# Reading an antibody interface on CcdB, change by change

A leucine in a loop of the bacterial toxin CcdB was the most distinctive residue of this site, the place where both chains of the starting antibody Fv met the target. All structures and binding effects described here were predicted by computation, and none was measured.

Target sequence: MAQFDVHRSRDGGALLLDCQSDLLGHFDTRFVVPLVPAQMAQQLSRLHPLFEIEGQHHIMATQLASAVDIRDLGVRVASLGDRRYDILNAVDMLLTGV

Starting Fv: VH: QVQLQESGPGLVKPSETLSLTCTVSGFRVKNSPLHWVRQAPGKGLEWLGVIFQGGGTYYNTPFTSRLTISVDTSKNQFSLKLSSVTAADTAVYYCAREFLFTLAHWGQGTLVTVSS VL: EIVLTQSPDFQSVTPKEKVTITCRASQSVGKMLHWYQQKPDQSPKLLIKHALLPNSGIPSRFSGSGSGTDFTLTINSLEAEDAATYYCQQSFALPWTFGQGTKLEIK

Modelled complex:
Amino acid sequence: MAQFDVHRSRDGGALLLDCQSDLLGHFDTRFVVPLVPAQMAQQLSRLHPLFEIEGQHHIMATQLASAVDIRDLGVRVASLGDRRYDILNAVDMLLTGV
Amino acid sequence: QVQLQESGPGLVKPSETLSLTCTVSGFRVKNSPLHWVRQAPGKGLEWLGVIFQGGGTYYNTPFTSRLTISVDTSKNQFSLKLSSVTAADTAVYYCAREFLFTLAHWGQGTLVTVSS
Amino acid sequence: EIVLTQSPDFQSVTPKEKVTITCRASQSVGKMLHWYQQKPDQSPKLLIKHALLPNSGIPSRFSGSGSGTDFTLTINSLEAEDAATYYCQQSFALPWTFGQGTKLEIK
Repeated sequence: MAQFDVHRSRDGGALLLDCQSDLLGHFDTRFVVPLVPAQMAQQLSRLHPLFEIEGQHHIMATQLASAVDIRDLGVRVASLGDRRYDILNAVDMLLTGV
Repeated sequence: QVQLQESGPGLVKPSETLSLTCTVSGFRVKNSPLHWVRQAPGKGLEWLGVIFQGGGTYYNTPFTSRLTISVDTSKNQFSLKLSSVTAADTAVYYCAREFLFTLAHWGQGTLVTVSS
Repeated sequence: EIVLTQSPDFQSVTPKEKVTITCRASQSVGKMLHWYQQKPDQSPKLLIKHALLPNSGIPSRFSGSGSGTDFTLTINSLEAEDAATYYCQQSFALPWTFGQGTKLEIK
């Protein structure tokens, strides 16, 4: 369980991008953002960056950011560490508007 | 396997306090927003309020003076108290867990009848 | 407070027909609009989340569409087991609100 890992939720209904710092791994919650199947009209948004997960395009639904119980994190399906700046920029955009 | 179960008296006298407990498993009550919803017989769903992970609450406008939602982390439970009840408070009461801004998990509901 | 108005209130339908239920919000809720199914004597069940996304285990005949103020739930070949009351619900703003419900019955 590491920052920028993508997990399928325990119920199987969501992909969850773990945004929480590895230095803060001792809590029993994680700060996550859902990745939802992309609608093609929303590509290239700084608030909603695009990722390919399991061969399908997803957008980071940053406005749906939430803290979840660690038991809600199921199987890891990807790691997006190479996209960390796109992810951090999206979260910054949510928090500051810029 | 997230599970929620309501419990409490099925009959409450007018002017008294309705008190319900929701026992949960599969998560810690401190780690999710937790909601109460009710449904009068033959009527629609009515959202009552929420308690957030930090203990903050928000109650629907008609209930702000009568409703208290609280958490007992040691028992992994949260509760509802509704004071000064009338026949209009007769309903099935549901506890529900919020997940990603939806009411994803519900208890089975418990009927509370307000009657003399 | 955001008012959600469903249409129709009630519909009697035959199996295999396409059913469309609408929900109109009094102000924009973006995609923070969800659909629940409630069968008689059961608790509500999350059906469609965030306007478009079926919840886990939901049959493919159920779909959602819309954004902002106008939303639609579609059942593309009604099954007898789909007889239920359907509610839309917004999570854009507190207090959270439900639509008044749409009851589907089987002829």

Binder residues carry H: for the heavy chain or L: for the light chain, and CcdB residues have no prefix. Numbering runs sequentially along each chain, without an antibody scheme. Each design was built on the best one so far, called the parent, and compared with it.

In the starting model, that leucine, Leu64, touched CDR-H3, CDR-L1 and CDR-L2. CDR-H3 also covered a nonpolar patch around Leu16, Pro34 and Val68. CDR-H1 faced the acidic Asp28 and Asp69, while CDR-L2 and the adjoining framework reached the loop running from Arg10 to Gly13.

## L:S56D

Checked in silico, L:S56D looked like a major downgrade in predicted binding. L:Ser56 in CDR-L2 had hydrogen-bonded to the backbone of Asp11, and with aspartate there the Fv could not be placed reliably. Trading a hydroxyl donor for a negative charge beside an acidic residue was a plausible cause.

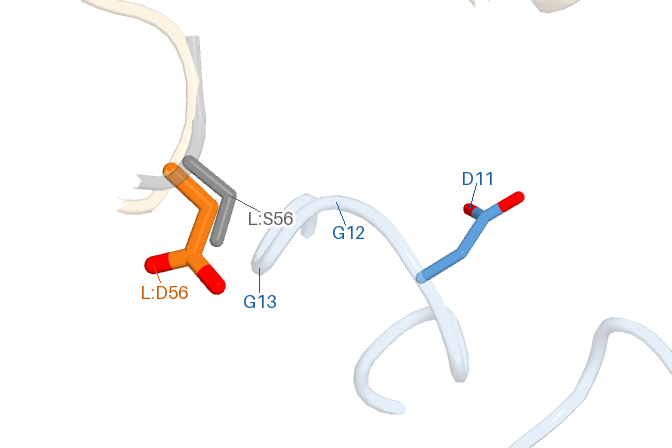
L:S56D near Asp11, Gly12 and Gly13, with the old side chain in gray, the new one in orange and the target residues in blue. Here and below, any dashes link polar atoms that lie close in one sampled model; a bond that most other predictions lack is treated as absent in the text.

## H:F27D

When evaluated, H:F27D was predicted to bind far more weakly than the parent. The ring of H:Phe27 in CDR-H1 had rested against Asp69, and the variant had no dependable binding mode. Aspartate probably both removed that packing surface and brought like charges together.

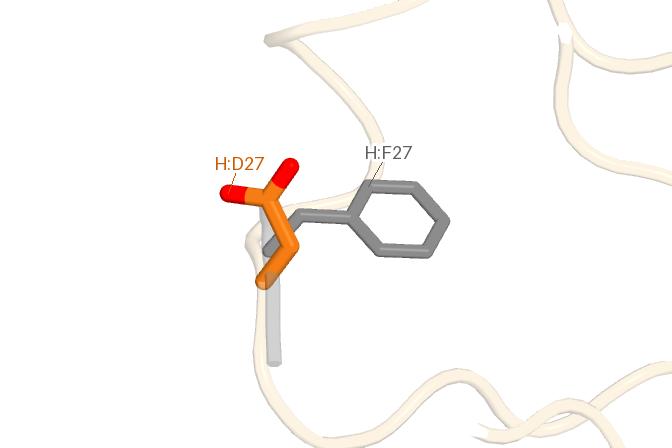
H:F27D, with the parent overlaid on the new pose and no target residue near enough to draw.

## H:F99H and L:M32F

H:F99H with L:M32F: a much worse binder, as modelled. H:Phe99 in CDR-H3 had nestled against Ser9, Val68 and Asp72, while L:Met32 in CDR-L1 had touched Leu64. No convincing complex emerged. Either the more polar histidine or the stiffer, bulkier phenylalanine could have been responsible, and this design could not separate them.

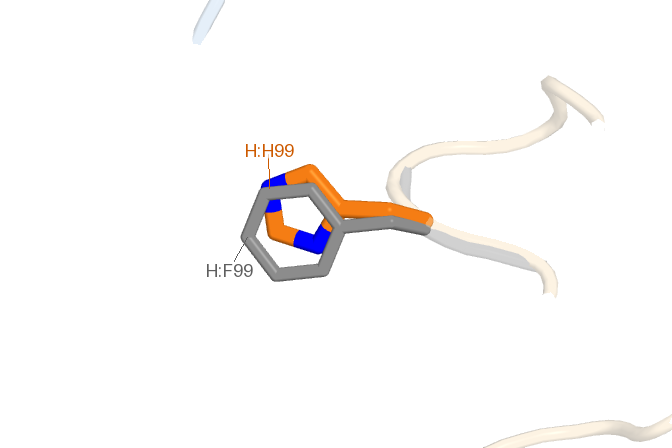
H:F99H, with the parent laid onto the new pose and no target residue within drawing range.

## H:R97Q and L:S56M

The short version for H:R97Q plus L:S56M was that far worse binding was expected. H:Arg97, at the base of CDR-H3, had formed a salt bridge with Asp72 while sitting near the like-charged Arg10. Glutamine gave up the charge, and methionine lacked the hydroxyl that L:Ser56 had offered the Asp11 backbone. The pose became uncertain, so any relief from repulsion by Arg10 apparently fell short of the combined cost.

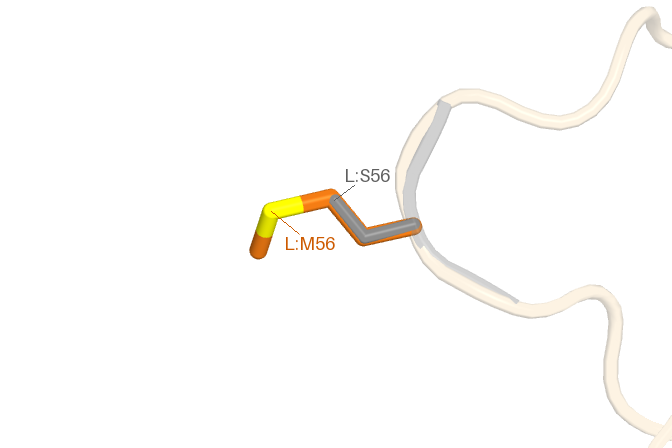
L:S56M, with the parent superimposed on the new pose and no target residue close enough to show.

## H:R28L and L:K31Q

With H:R28L and L:K31Q, the predicted grip on the target was tighter than before. H:Leu28 in CDR-H1 kept the hydrogen bond that the arginine had made to Asp69, since it came from the binder's backbone. In CDR-L1, neither L:Lys31 nor its glutamine replacement touched CcdB consistently.

The contacts therefore did not explain the gain. Each change removed a positive charge, but neither could be credited alone. Both were carried forward in the new parent.

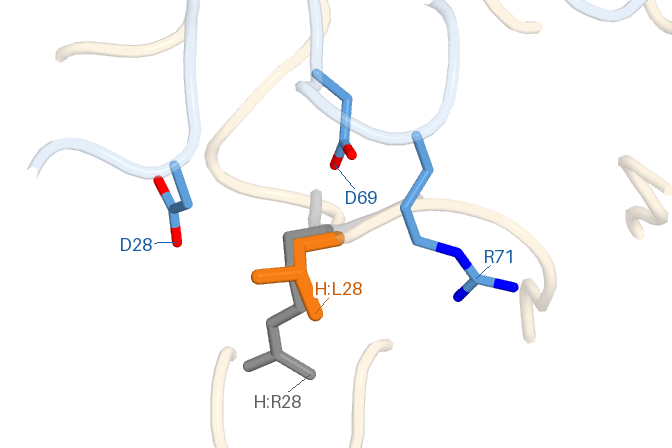
H:R28L beside the target's Asp28, Asp69 and Arg71.

## H:N31A and L:L52W

Introduced into the parent, H:N31A and L:L52W produced a large loss in computed binding. H:Asn31 in CDR-H1 had hydrogen-bonded to Asp28 and Asp69 and lain against Thr29 and Asp69. In this parent, L:Leu52 in CDR-L2 had touched Met40.

The variant found no trustworthy pose. Alanine could not replace an amide linking acidic residues, and tryptophan may have crowded Met40, though their shares of the loss remained unknown.

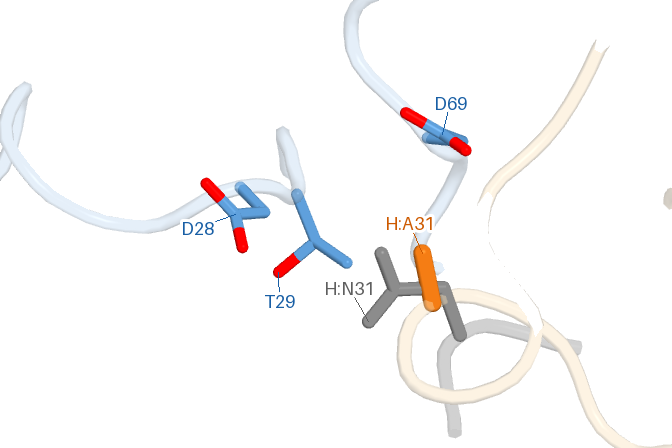
H:N31A with the target's Asp28, Thr29 and Asp69.

## H:L100R and L:S56Y

An in silico check of H:L100R with L:S56Y predicted a severe downgrade. H:Leu100 in CDR-H3 had made a hydrophobic contact with Leu16, and L:Ser56 had held the Asp11 backbone. Afterwards the placement of the Fv was unreliable. Arginine probably suited the nonpolar patch poorly, and tyrosine carried its hydroxyl much farther out than serine did.

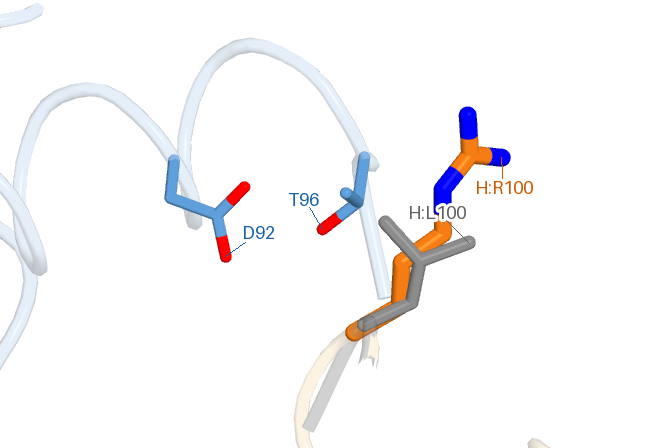
H:L100R, with the parent overlaid on the new pose and the target's Asp92 and Thr96 drawn.

## L:F92L

On evaluation, L:F92L was predicted to bind about as strongly as the parent. Neither phenylalanine nor leucine at this CDR-L3 position made a lasting contact with CcdB, so the ring seemingly had little to contribute. The change was not kept.

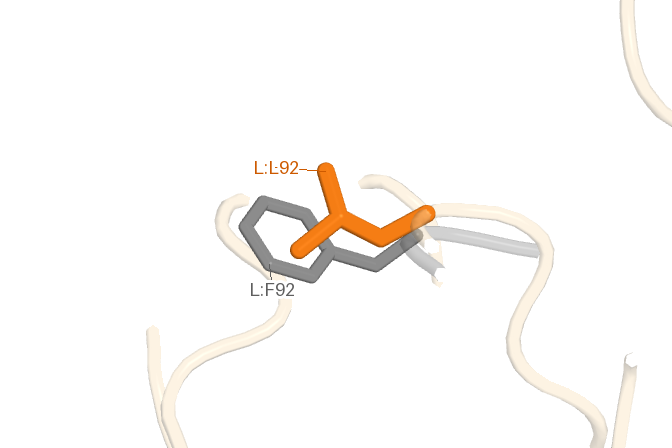
L:F92L, with no target residue near enough to appear.

## H:L100V

H:L100V: a worse binder in the prediction. Leucine had reached Leu16, whereas the shorter valine only grazed Pro34, Leu64 and Ser66. Elsewhere, H:Phe99 lost touch with Ser9, and L:Lys49 lost its hydrogen bond to the Gly13 backbone. A new hydrogen bond from H:His105 to Asp11 did not make up the difference. Since valine was also hydrophobic, the result suggested that reach and shape mattered here.

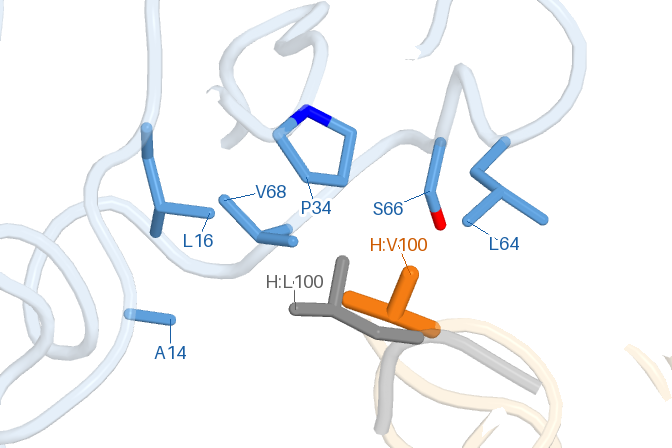
H:L100V among Ala14, Leu16, Pro34, Leu64, Ser66 and Val68.

## H:L28R and H:L100F

In short, H:L28R with H:L100F was expected to bind worse. The restored H:Arg28 kept the backbone bond to Asp69. H:Phe100 retained Leu16 and spread onto Val32, Pro34, Ser66 and Val68. Meanwhile H:Phe99 left Ser9, L:Met32 left Leu64, and H:Arg97 was no longer close to Arg10.

The larger ring may have gained its contacts by displacing its neighbours. However, this design also undid part of an earlier improvement, so phenylalanine could not take the blame alone.

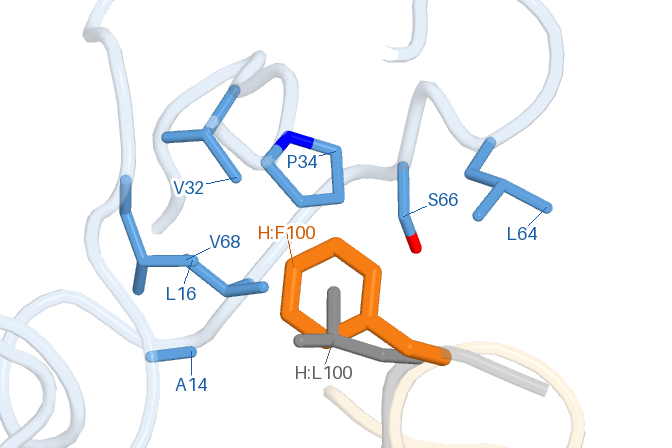
H:L100F among Ala14, Leu16, Val32, Pro34, Leu64, Ser66 and Val68.

## H:F99H

The H:F99H variant's modelled grip was far looser than the parent's. Phenylalanine had lain against Ser9, Val68 and Asp72, and histidine left the complex without a well-defined arrangement. This time L:Met32 was untouched, so H:F99H was enough by itself to cause a large loss. The surface around Val68 probably favored the larger, nonpolar ring.

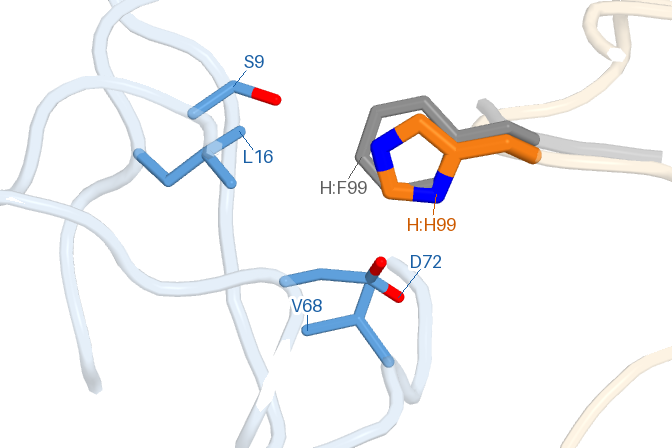
H:F99H with Ser9, Leu16, Val68 and Asp72.

## H:F101H

Placed in the parent, H:F101H produced a gain in predicted binding. H:Phe101 in CDR-H3 had simply leaned on Leu64. Histidine preserved that contact and added hydrogen bonds to the backbone of Leu64 and Ala65.

The same swap thus had opposite effects two positions apart. Here the ring faced a loop with available backbone groups, and the likely advantage was that imidazole could pair with them while still covering the leucine. This design became the parent.

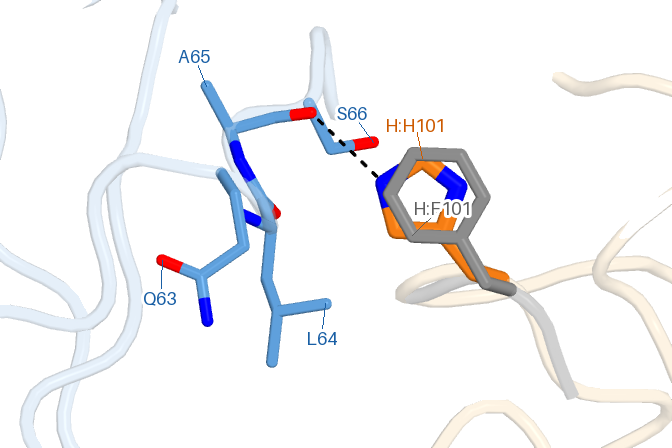
H:F101H next to Gln63, Leu64, Ala65 and Ser66.

## H:L100W and L:M32W

Checked computationally, H:L100W with L:M32W looked like a steep downgrade. H:Leu100 had met Leu16 and L:Met32 had met Leu64, but with both replaced the Fv had no credible position on CcdB. One or both indoles were probably too bulky for spaces that had held smaller, more flexible side chains.

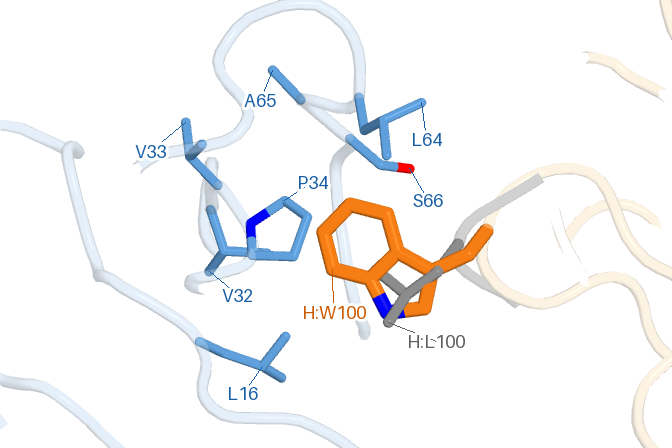
H:L100W with Leu16, Val32, Val33, Pro34, Leu64, Ala65 and Ser66.

## H:R97T

Once evaluated, H:R97T was computed to bind much more weakly than the parent. Threonine made no persistent target contact, so both the salt bridge to Asp72 and the proximity to Arg10 disappeared. H:Leu28 also lost its backbone hydrogen bond to Asp69.

In line with the earlier design containing H:R97Q, the salt bridge appeared to be worth more than the nearby like charge cost. The arginine may also have helped keep CDR-H1 in place.

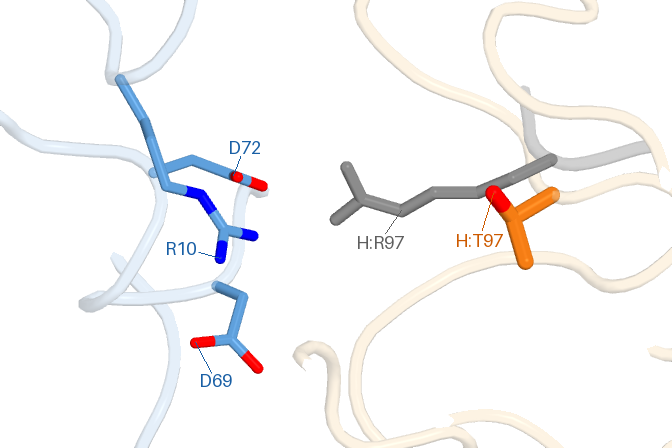
H:R97T near Arg10, Asp69 and Asp72.

## H:L28F and L:S56D

H:L28F with L:S56D: a worse binder, by prediction. H:Phe28 kept the backbone bond to Asp69 and added packing against Arg71. L:Asp56 lay against Gly12 and Gly13 without the serine's hydrogen bond to Asp11, and L:Leu53 lost contact with Met40.

The aspartate was the likelier culprit, given its earlier result alone. The loss was milder this time, but both the parent and the accompanying change differed, so that could not be credited to H:Phe28.

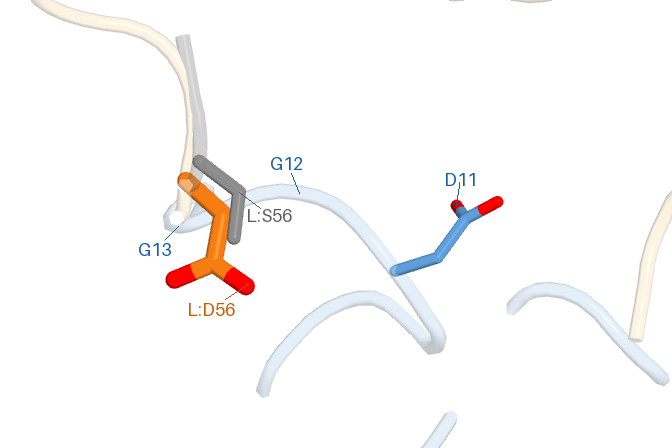
L:S56D alongside Asp11, Gly12 and Gly13.

## H:F27D and L:K49T

The short version for H:F27D with L:K49T was a prediction of far worse binding. H:Phe27 had covered Asp69, and the framework residue L:Lys49 had hydrogen-bonded to the Gly13 backbone. No reliable complex was obtained. Threonine was probably too short to reach Gly13, but H:F27D had already been very damaging alone, which left the cost of L:K49T unresolved.

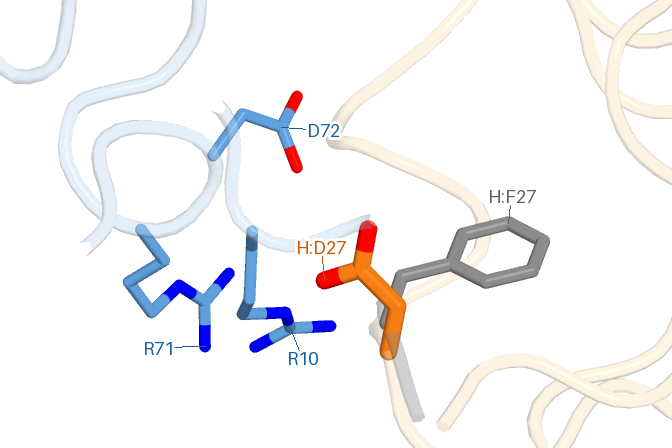
H:F27D, with the parent laid onto the new pose and Arg10, Arg71 and Asp72 drawn.

## H:F99H and H:L100R

With H:F99H and H:L100R, the computed grip on CcdB was much looser than before. These CDR-H3 neighbours had together covered Ser9, Leu16, Val68 and Asp72, and their polar replacements left the binding mode in doubt. H:F99H could have accounted for the loss by itself. Arginine offered no rescue, as might be expected of a charge facing Leu16.

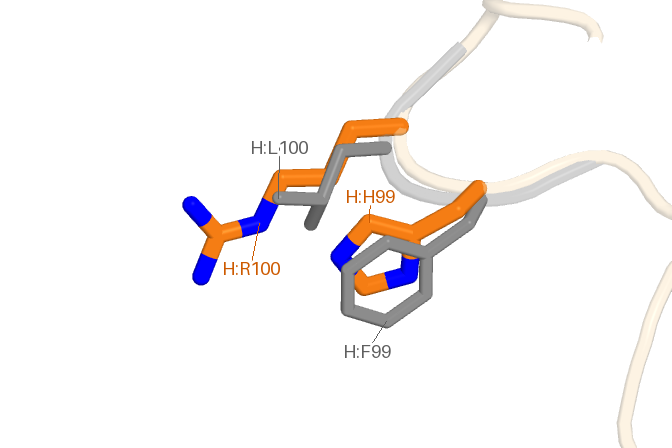
H:L100R and H:F99H, with the parent superimposed on the new pose and no target residue close enough to draw.

## H:L28M

Introduced into the parent, H:L28M produced essentially no net change in predicted binding. Methionine kept the backbone hydrogen bond to Asp69, just as arginine, leucine and phenylalanine had. Reliance on the main chain probably explained why this swap was tolerated. The parent kept its leucine.

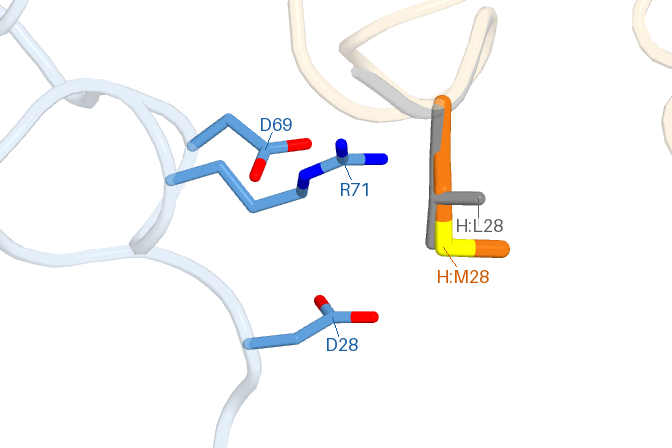
H:L28M beside the target's Asp28, Asp69 and Arg71.

## The final design and what CcdB favored

The best design overall carried H:R28L, H:F101H and L:K31Q. It was predicted to bind far better than the starting Fv, with moderate confidence in the modelled interface.

Final Fv: VH: QVQLQESGPGLVKPSETLSLTCTVSGFLVKNSPLHWVRQAPGKGLEWLGVIFQGGGTYYNTPFTSRLTISVDTSKNQFSLKLSSVTAADTAVYYCAREFLHTLAHWGQGTLVTVSS VL: EIVLTQSPDFQSVTPKEKVTITCRASQSVGQMLHWYQQKPDQSPKLLIKHALLPNSGIPSRFSGSGSGTDFTLTINSLEAEDAATYYCQQSFALPWTFGQGTKLEIK

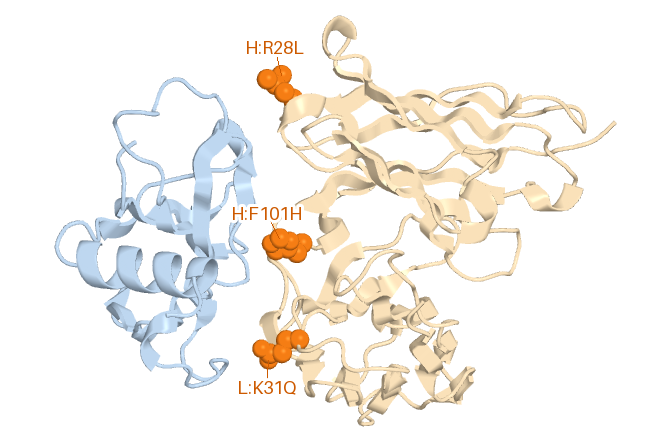
The whole final complex, with CcdB in pale blue, the Fv in pale orange and the side chains that differ from the start as orange spheres.

The predictions favored a CDR-H3 whose chemistry tracked the surface beneath it: H:Arg97 for the salt bridge to Asp72, a nonpolar ring at H:Phe99 against Val68, and a medium-sized hydrophobe at H:Leu100 reaching Leu16. At Leu64 they preferred H:His101, which both packed and hydrogen-bonded to the backbone. That was the only gain traced to a single change.

Around this core, the favored designs kept the ring of H:Phe27 on Asp69 and the small hydroxyl of L:Ser56 at Asp11. They also kept the amide of H:Asn31, the long donor L:Lys49 and the nonpolar L:Met32 and L:Leu52, although these were only ever changed in pairs. The salt bridge from H:Lys30 to Asp28 went untested. There was more latitude at H:Leu28, which accepted methionine, and at L:Phe92, which accepted leucine.

The predictions argued against putting aspartate next to Asp11 or Asp69, removing the charge of H:Arg97, replacing H:Phe99 with histidine, and shortening H:Leu100. On weaker evidence from paired changes, they also disfavored charge or bulky rings facing Leu16, and aromatic replacements for L:Met32 beside Leu64.